# Nanobody mutations at the interface with an eL8/eL30/eS12/Gadd45 domain protein

The target was a ribosomal protein eL8/eL30/eS12/Gadd45 domain-containing protein from Bacillota.

Target sequence: MNAMLNFLGLANRARKVISGEETVIKRIQRNGVELLIIAEDTSEQTKKMFIDKCSYYNVKYKVLFSKACLGNAIGKSPRSACAITDKGFAKKLLSMIEENYGGGAHE

Starting nanobody (VHH), numbered sequentially along the chain: QVQLVESGGGLVQPGGSLRLSCAASGFTFSDSIMNWYRQVPGQGLEWVTSILDDGEPFYADSVKGRFTVSRDNPKSTVSLQMNSLKPEDTGVYYCMALVLTPDATVHWGQGTQVTVSS

Backbone model:
Amino acid sequence: MNAMLNFLGLANRARKVISGEETVIKRIQRNGVELLIIAEDTSEQTKKMFIDKCSYYNVKYKVLFSKACLGNAIGKSPRSACAITDKGFAKKLLSMIEENYGGGAHE
Amino acid sequence: QVQLVESGGGLVQPGGSLRLSCAASGFTFSDSIMNWYRQVPGQGLEWVTSILDDGEPFYADSVKGRFTVSRDNPKSTVSLQMNSLKPEDTGVYYCMALVLTPDATVHWGQGTQVTVSS
């Protein structure tokens, strides 16, 4: 759990993370997003909008963490989503998520 | 206990080169993401570079093309080759480990001083 959020923070310091609903959507449309993390407590309307855009543009996404957790990881106020724009950072974060959630593993 | 010990800092002239090393112990080094940060006077910690557990490196724009990070897993070391050094590279350089255990611990070295001055 902490490793994934710490890594997201590292990716942000490397300038490989963007946030903000409008900014993220525009970047998805330009094929600039490698992985989108959507906060679990984002409204259903906003989640649907993000998921639909990701599906249309073939962007991988995960619904994980709270808005507060995502915001805190990147040193900002609560965020409905964080987009990773680098293939290497996205691949590593996705593998960490799959190890902790996709295979049924915890801790 | 986890230890990170930086070495290789010193005084160098502008345009010069320096190689930093960070010796790690107390954790499975191959299961870590290794990082270099620097503290520039009057500023907070600035991220410089990261190297993933599989060896993939990442660099701050300010050092890209001048610095090269590498790791030697059998020796449990990470190195930072710094070329074409500038006065603005002056600072205390810290090694940081993000250990990819279930607890996901973060550990810092005590730092090594790099001074770029005529």

All structures and binding outcomes described here were predicted by computation, and none was measured.

## CDR3 and CDR2 at the target helices

Round 1 combined L98->V and L100->I in the binder's CDR3, and came out far behind the starting design in the prediction. L98 had rested against target N6 and F7, while L100 had only grazed target K92 and M96. The variant could not be placed reliably. Both replacements branch closer to the backbone than leucine and may have distorted the loop, but neither could be blamed individually.

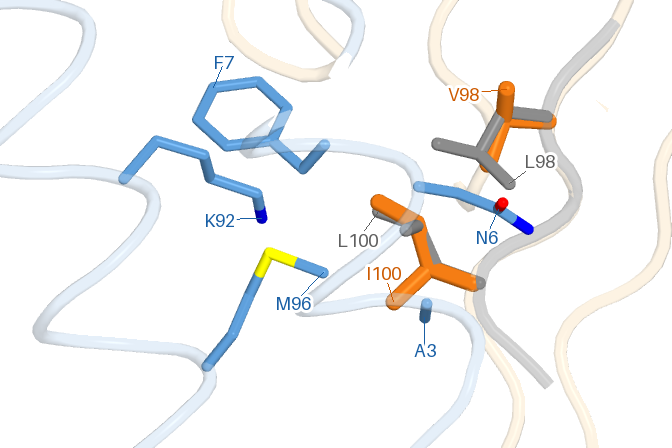
L98->V and L100->I, overlaid on the earlier pose near target N6, F7, K92 and M96, with old side chains gray, new ones orange and target residues blue. Dashes in these pictures mark polar contacts in a single prediction; only those that persist from model to model count as bonds in the text.

In round 2, L98->F alone fell behind the starting design in the prediction. No dependable binding geometry emerged, so the contacts could not explain why a ring served less well than leucine beside target N6 and F7.

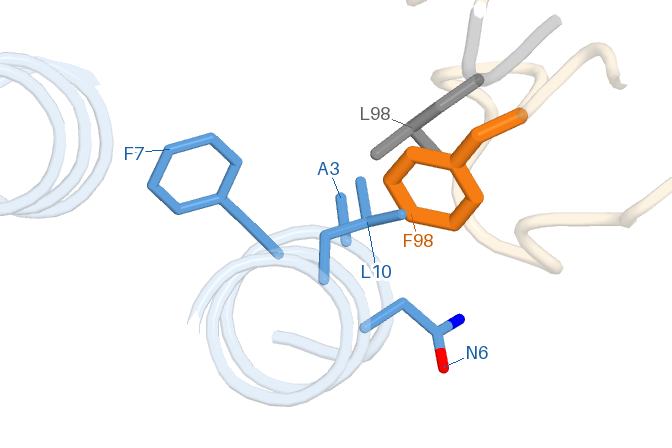
L98->F beside target A3, N6, F7 and L10.

Round 3 paired L98->F with F58->T in CDR2; this variant came out ahead in the prediction and became the running best. F98 kept leucine's contacts with target N6 and F7 and also reached L10. Where F58 had lain against target G88 and F89, T58 touched F89 and hydrogen-bonded to D86 in a target loop.

Nearby, binder I33 took over from N35 at target L10, W47 moved from target R13 to K16, and L52 moved from target K92 to G88. Only threonine distinguished this variant from that of round 2, suggesting that a smaller residue at 58 let the binder settle in a way that accommodated F98.

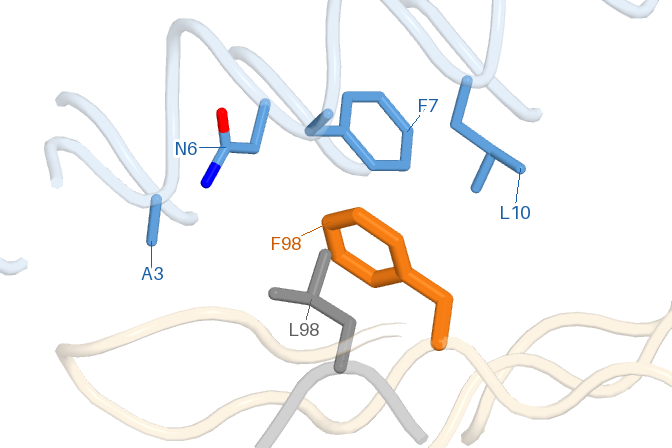
L98->F in the round 3 variant, with target A3, N6, F7 and L10.

## CDR1 and the interface margins

Round 4 introduced I33->L in CDR1 and L100->F in CDR3, which landed far behind the running best in the prediction. I33 had met the hydrophobic target residues F7 and L10, and L100 had leaned on target K92. The variant had no reliable placement. Preserving hydrophobic character was evidently not enough, and shape may have mattered at either site.

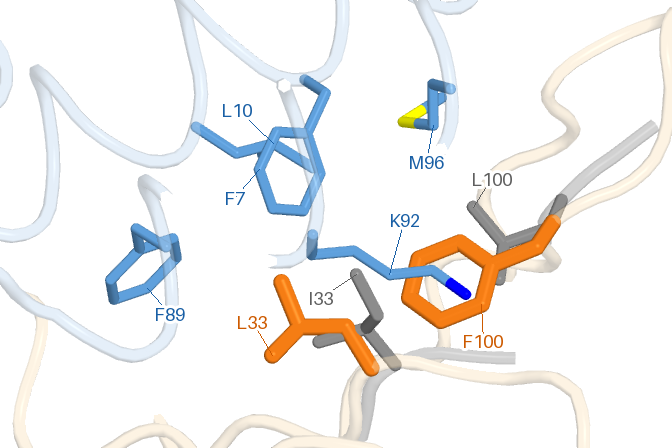
I33->L and L100->F among target F7, L10, F89, K92 and M96.

A104->G, in CDR3, finished about level with the running best in the round 5 prediction and was not kept. Alanine's packing against target A3 and N6 gave way to a backbone hydrogen bond with N6, while binder T58 lost its bond to target D86. These changes may have roughly cancelled.

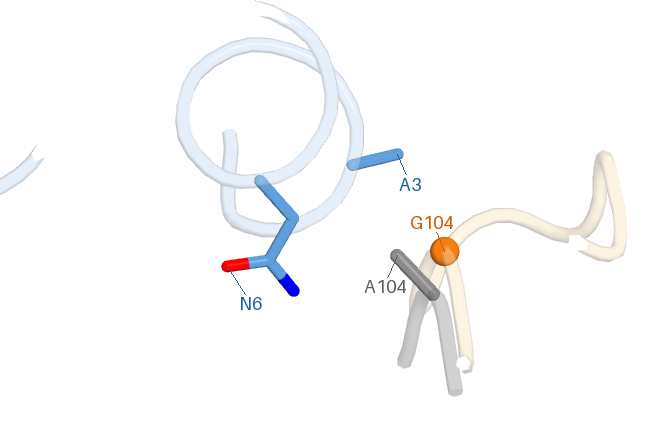
A104->G next to target A3 and N6.

With E56->Q in CDR2 and T101->F in CDR3, round 6 came out far behind in the prediction. Both original residues were peripheral: E56 skimmed target G88 and K91, and T101 skimmed target A3. Such slight contacts did not explain why the variant lacked a credible bound arrangement.

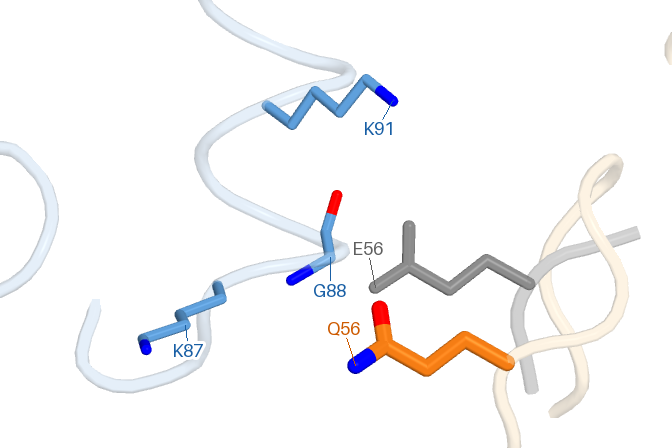
E56->Q near target K87, G88 and K91.

Round 7 tested V106->E in CDR3, which moved ahead in the prediction and was carried forward. Valine had scarcely reached target R13, whereas the longer, negatively charged glutamate formed a salt bridge with it. Binder W47 also regained contact with that arginine. The charge pairing plausibly outweighed the accompanying losses, namely the bond from binder T58 to target D86 and the packing of binder A104 against target N6.

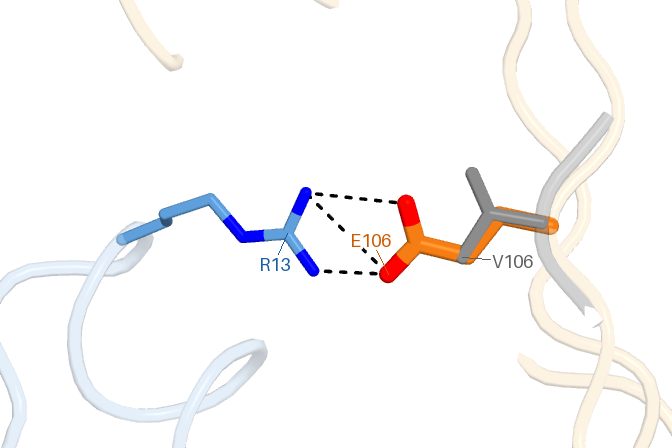
V106->E with target R13.

## Around target F7 and K92

In round 8, the CDR2 mutation L52->F came out ahead in the prediction and gave a new running best. Leucine had contacted target G88 and F89; phenylalanine retained these and extended to F7 and K92, spanning two helical segments. A flat ring probably suited this patch, where glycine leaves room and aromatic neighbors offer nonpolar surface.

Elsewhere, binder D54 gained a salt bridge with target K91, T58 recovered its bond to target D86, and A104 returned to target N6, although W47 lost target R13. Some of the predicted benefit may therefore have come from better seating of the whole binder.

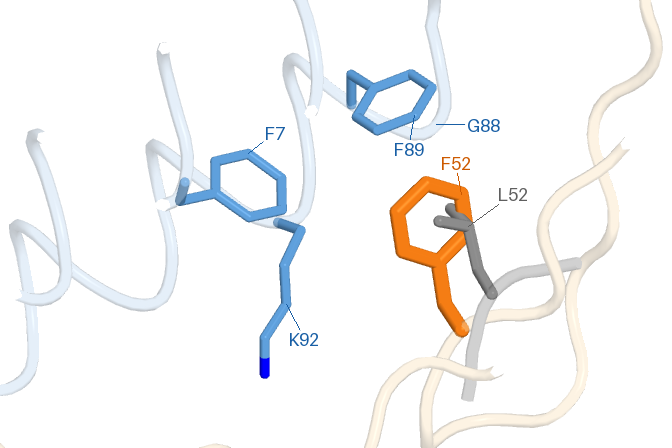
L52->F among target F7, G88, F89 and K92.

Round 9 made the CDR3 mutation F98->A, and the prediction put it behind the running best. The ring had covered target N6, F7 and L10, but alanine reached only L10. Binder L100 also lost target K92, and A104 lost target A3. In this background, the large side chain appeared both to fill space and to support neighboring loop contacts.

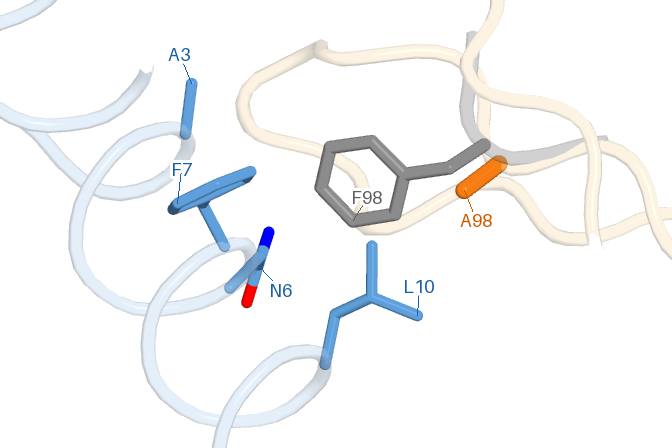
F98->A facing target A3, N6, F7 and L10.

L100->E, also in CDR3, left the round 10 variant far behind in the prediction. Leucine had lain against target K92. Glutamate formed no salt bridge with that lysine and only brushed target A3 and N6, while binder A104 lost its packing against both. Lysine has a long hydrocarbon stem as well as a charged tip, and leucine may have been using that stem to hold the loop in place.

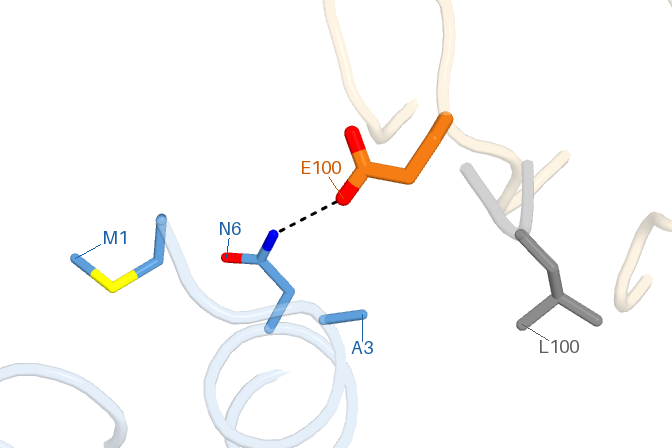
L100->E near target M1, A3 and N6, with the old binder superimposed on the new pose.

Round 11 changed CDR2 by F52->Y and came out far behind in the prediction. Phenylalanine had fitted among target F7, G88, F89 and K92, but the tyrosine variant yielded no trustworthy complex. The only difference was a hydroxyl group, which may have lacked either room or a hydrogen-bonding partner.

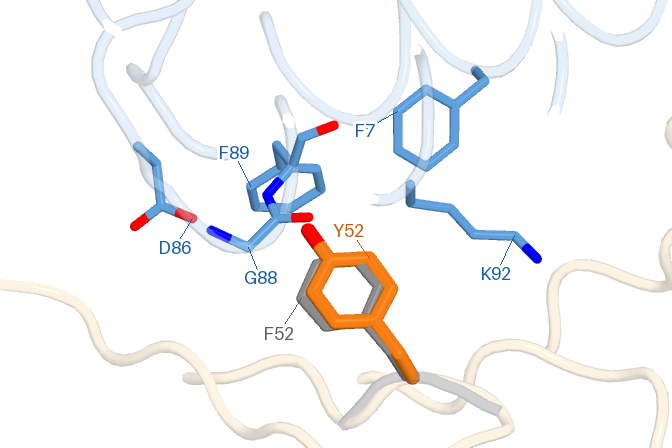
F52->Y overlaid on the earlier pose, with target F7, D86, G88, F89 and K92.

Together, the CDR3 mutations F98->K and A104->F came out behind in the prediction for round 12. K98 still touched target L10 and hydrogen-bonded to N6, but it lost F7 and brought a positive charge close to target R13. F104 kept alanine's contacts with target A3 and N6 and added F7 and M96. Repulsion may have outweighed the extra packing, although the two mutations were not tested separately.

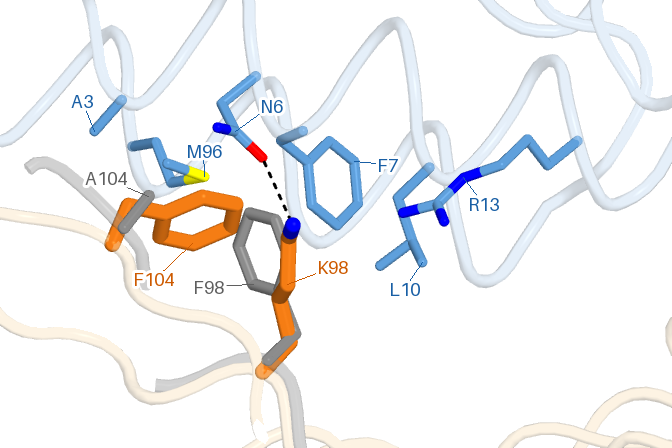
F98->K and A104->F with target A3, N6, F7, L10, R13 and M96.

In round 13, I33->K in CDR1 accompanied the CDR2 reversion F52->L, and the pair fell far behind in the prediction. I33 had contacted target F7 and L10, while F52 had bridged target F7 and the helix carrying F89. The variant's position on the target was uncertain. Leucine had already been the less favored residue at 52, and a charge against the hydrophobic patch probably added to the cost.

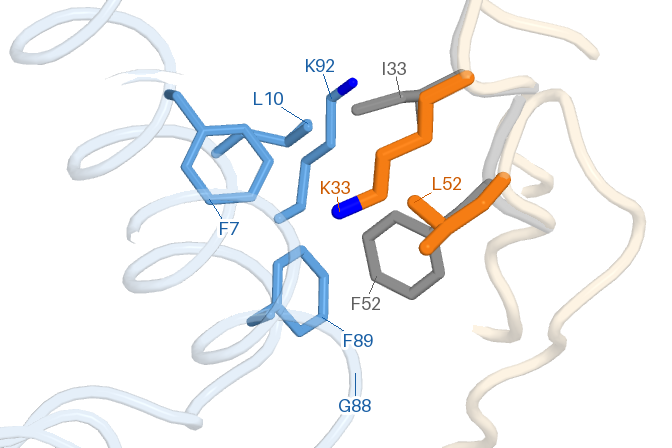
I33->K and F52->L overlaid on the earlier pose, near target F7, L10, G88, F89 and K92.

## The CDR2 face and the CDR3 loop

The round 14 prediction placed S50->R, in CDR2, far behind the running best. Serine had made only glancing contact with target F89, and with arginine no convincing complex was found. A long, charged side chain probably could not fit beside this nonpolar surface, so sparse contact did not necessarily mean spare room.

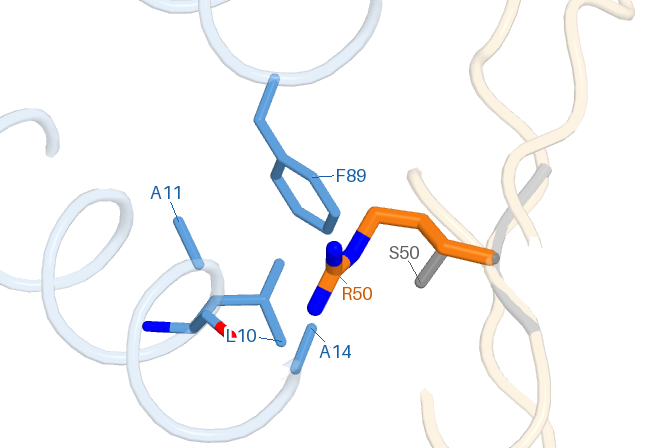
S50->R overlaid on the earlier pose, with target L10, A11, A14 and F89.

Round 15 tried D103->E in CDR3, which roughly tied with the running best in the prediction and was not retained. Both acids lay at the fringe of target N6. Lengthening the side chain preserved its charge and added no interaction, consistent with the unchanged outcome.

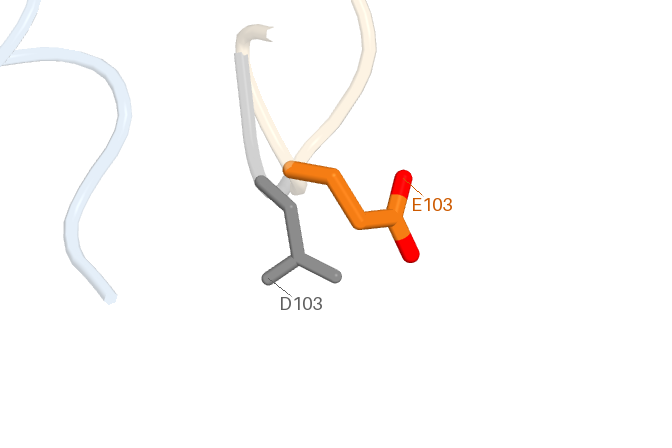
D103->E, with no target residue close enough to be drawn.

In round 16, the CDR3 mutation L100->D came out far behind in the prediction. As with glutamate, the contact with target K92 disappeared, the acid only skirted target A3 and N6, and binder A104 no longer packed against either. The same pattern with two side-chain lengths pointed to the charge, or the loss of leucine's nonpolar bulk, as the likely cause.

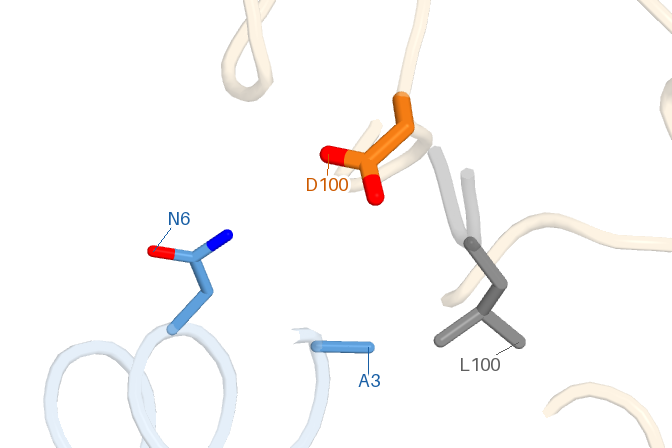
L100->D near target A3 and N6, with the old binder superimposed on the new pose.

Round 17 combined F52->L and T58->Y in CDR2 and finished far behind in the prediction. Of the patch that F52 had covered, leucine only grazed target G88. Y58 lay against target D86, G88 and F89 but lacked threonine's hydrogen bond. Binder D54 lost its salt bridge with target K91, while framework Y37 gained contact with target R13. A ring at 58 thus did not make up for removing the one at 52, though each mutation's share remained unresolved.

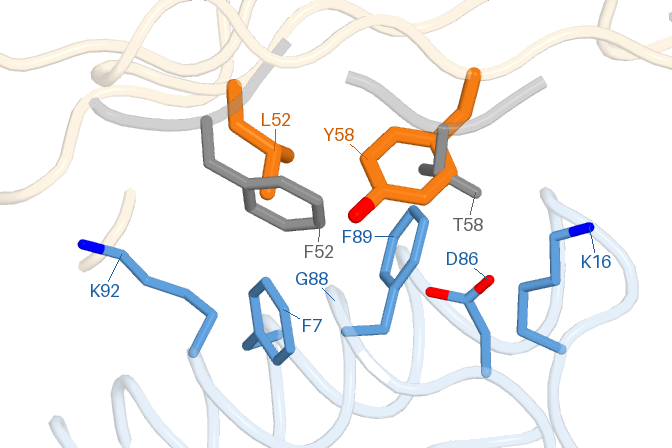
F52->L and T58->Y with target F7, K16, D86, G88, F89 and K92.

## The interface as a whole

The best design overall was the round 8 variant, carrying L52->F, F58->T, L98->F and V106->E. It came out far ahead of the starting nanobody in the prediction, and its interface was modelled with confidence.

Final sequence: QVQLVESGGGLVQPGGSLRLSCAASGFTFSDSIMNWYRQVPGQGLEWVTSIFDDGEPTYADSVKGRFTVSRDNPKSTVSLQMNSLKPEDTGVYYCMAFVLTPDATEHWGQGTQVTVSS

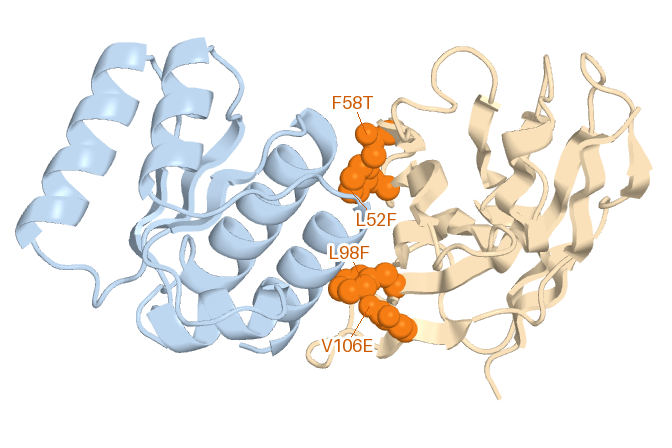
The whole final complex, with the target pale blue, the binder pale orange and side chains that differ from the start as orange spheres.

The predictions favored closely fitted hydrophobic side chains over target F7, L10 and F89. Binder I33, F52 and F98 supplied these, with framework W47 alongside on target A14, K16 and F89. Phenylalanine was preferred to leucine or tyrosine at 52. At 98, it was favored with the small, polar T58 but not with the original F58. Binder L100 against target K92, and a small residue at 104 by target A3 and N6, completed the packing.

Around this core, the favored design set acids opposite basic target residues: E106 with R13, D53 with K92 and D54 with K91. Only E106 was tested directly. The bond from binder T58 to target D86 seemed less essential, since it lapsed in variants that held level or moved ahead.

The predictions argued against acids at binder position 100, arginine at 50, a ring hydroxyl at 52 and alanine at 98. Lysine at 33 or 98 also looked unfavorable, on the weaker evidence of paired mutations. Overall, they favored keeping the center nonpolar and placing negative charge where it could reach a target lysine or arginine without displacing a packed hydrophobic residue.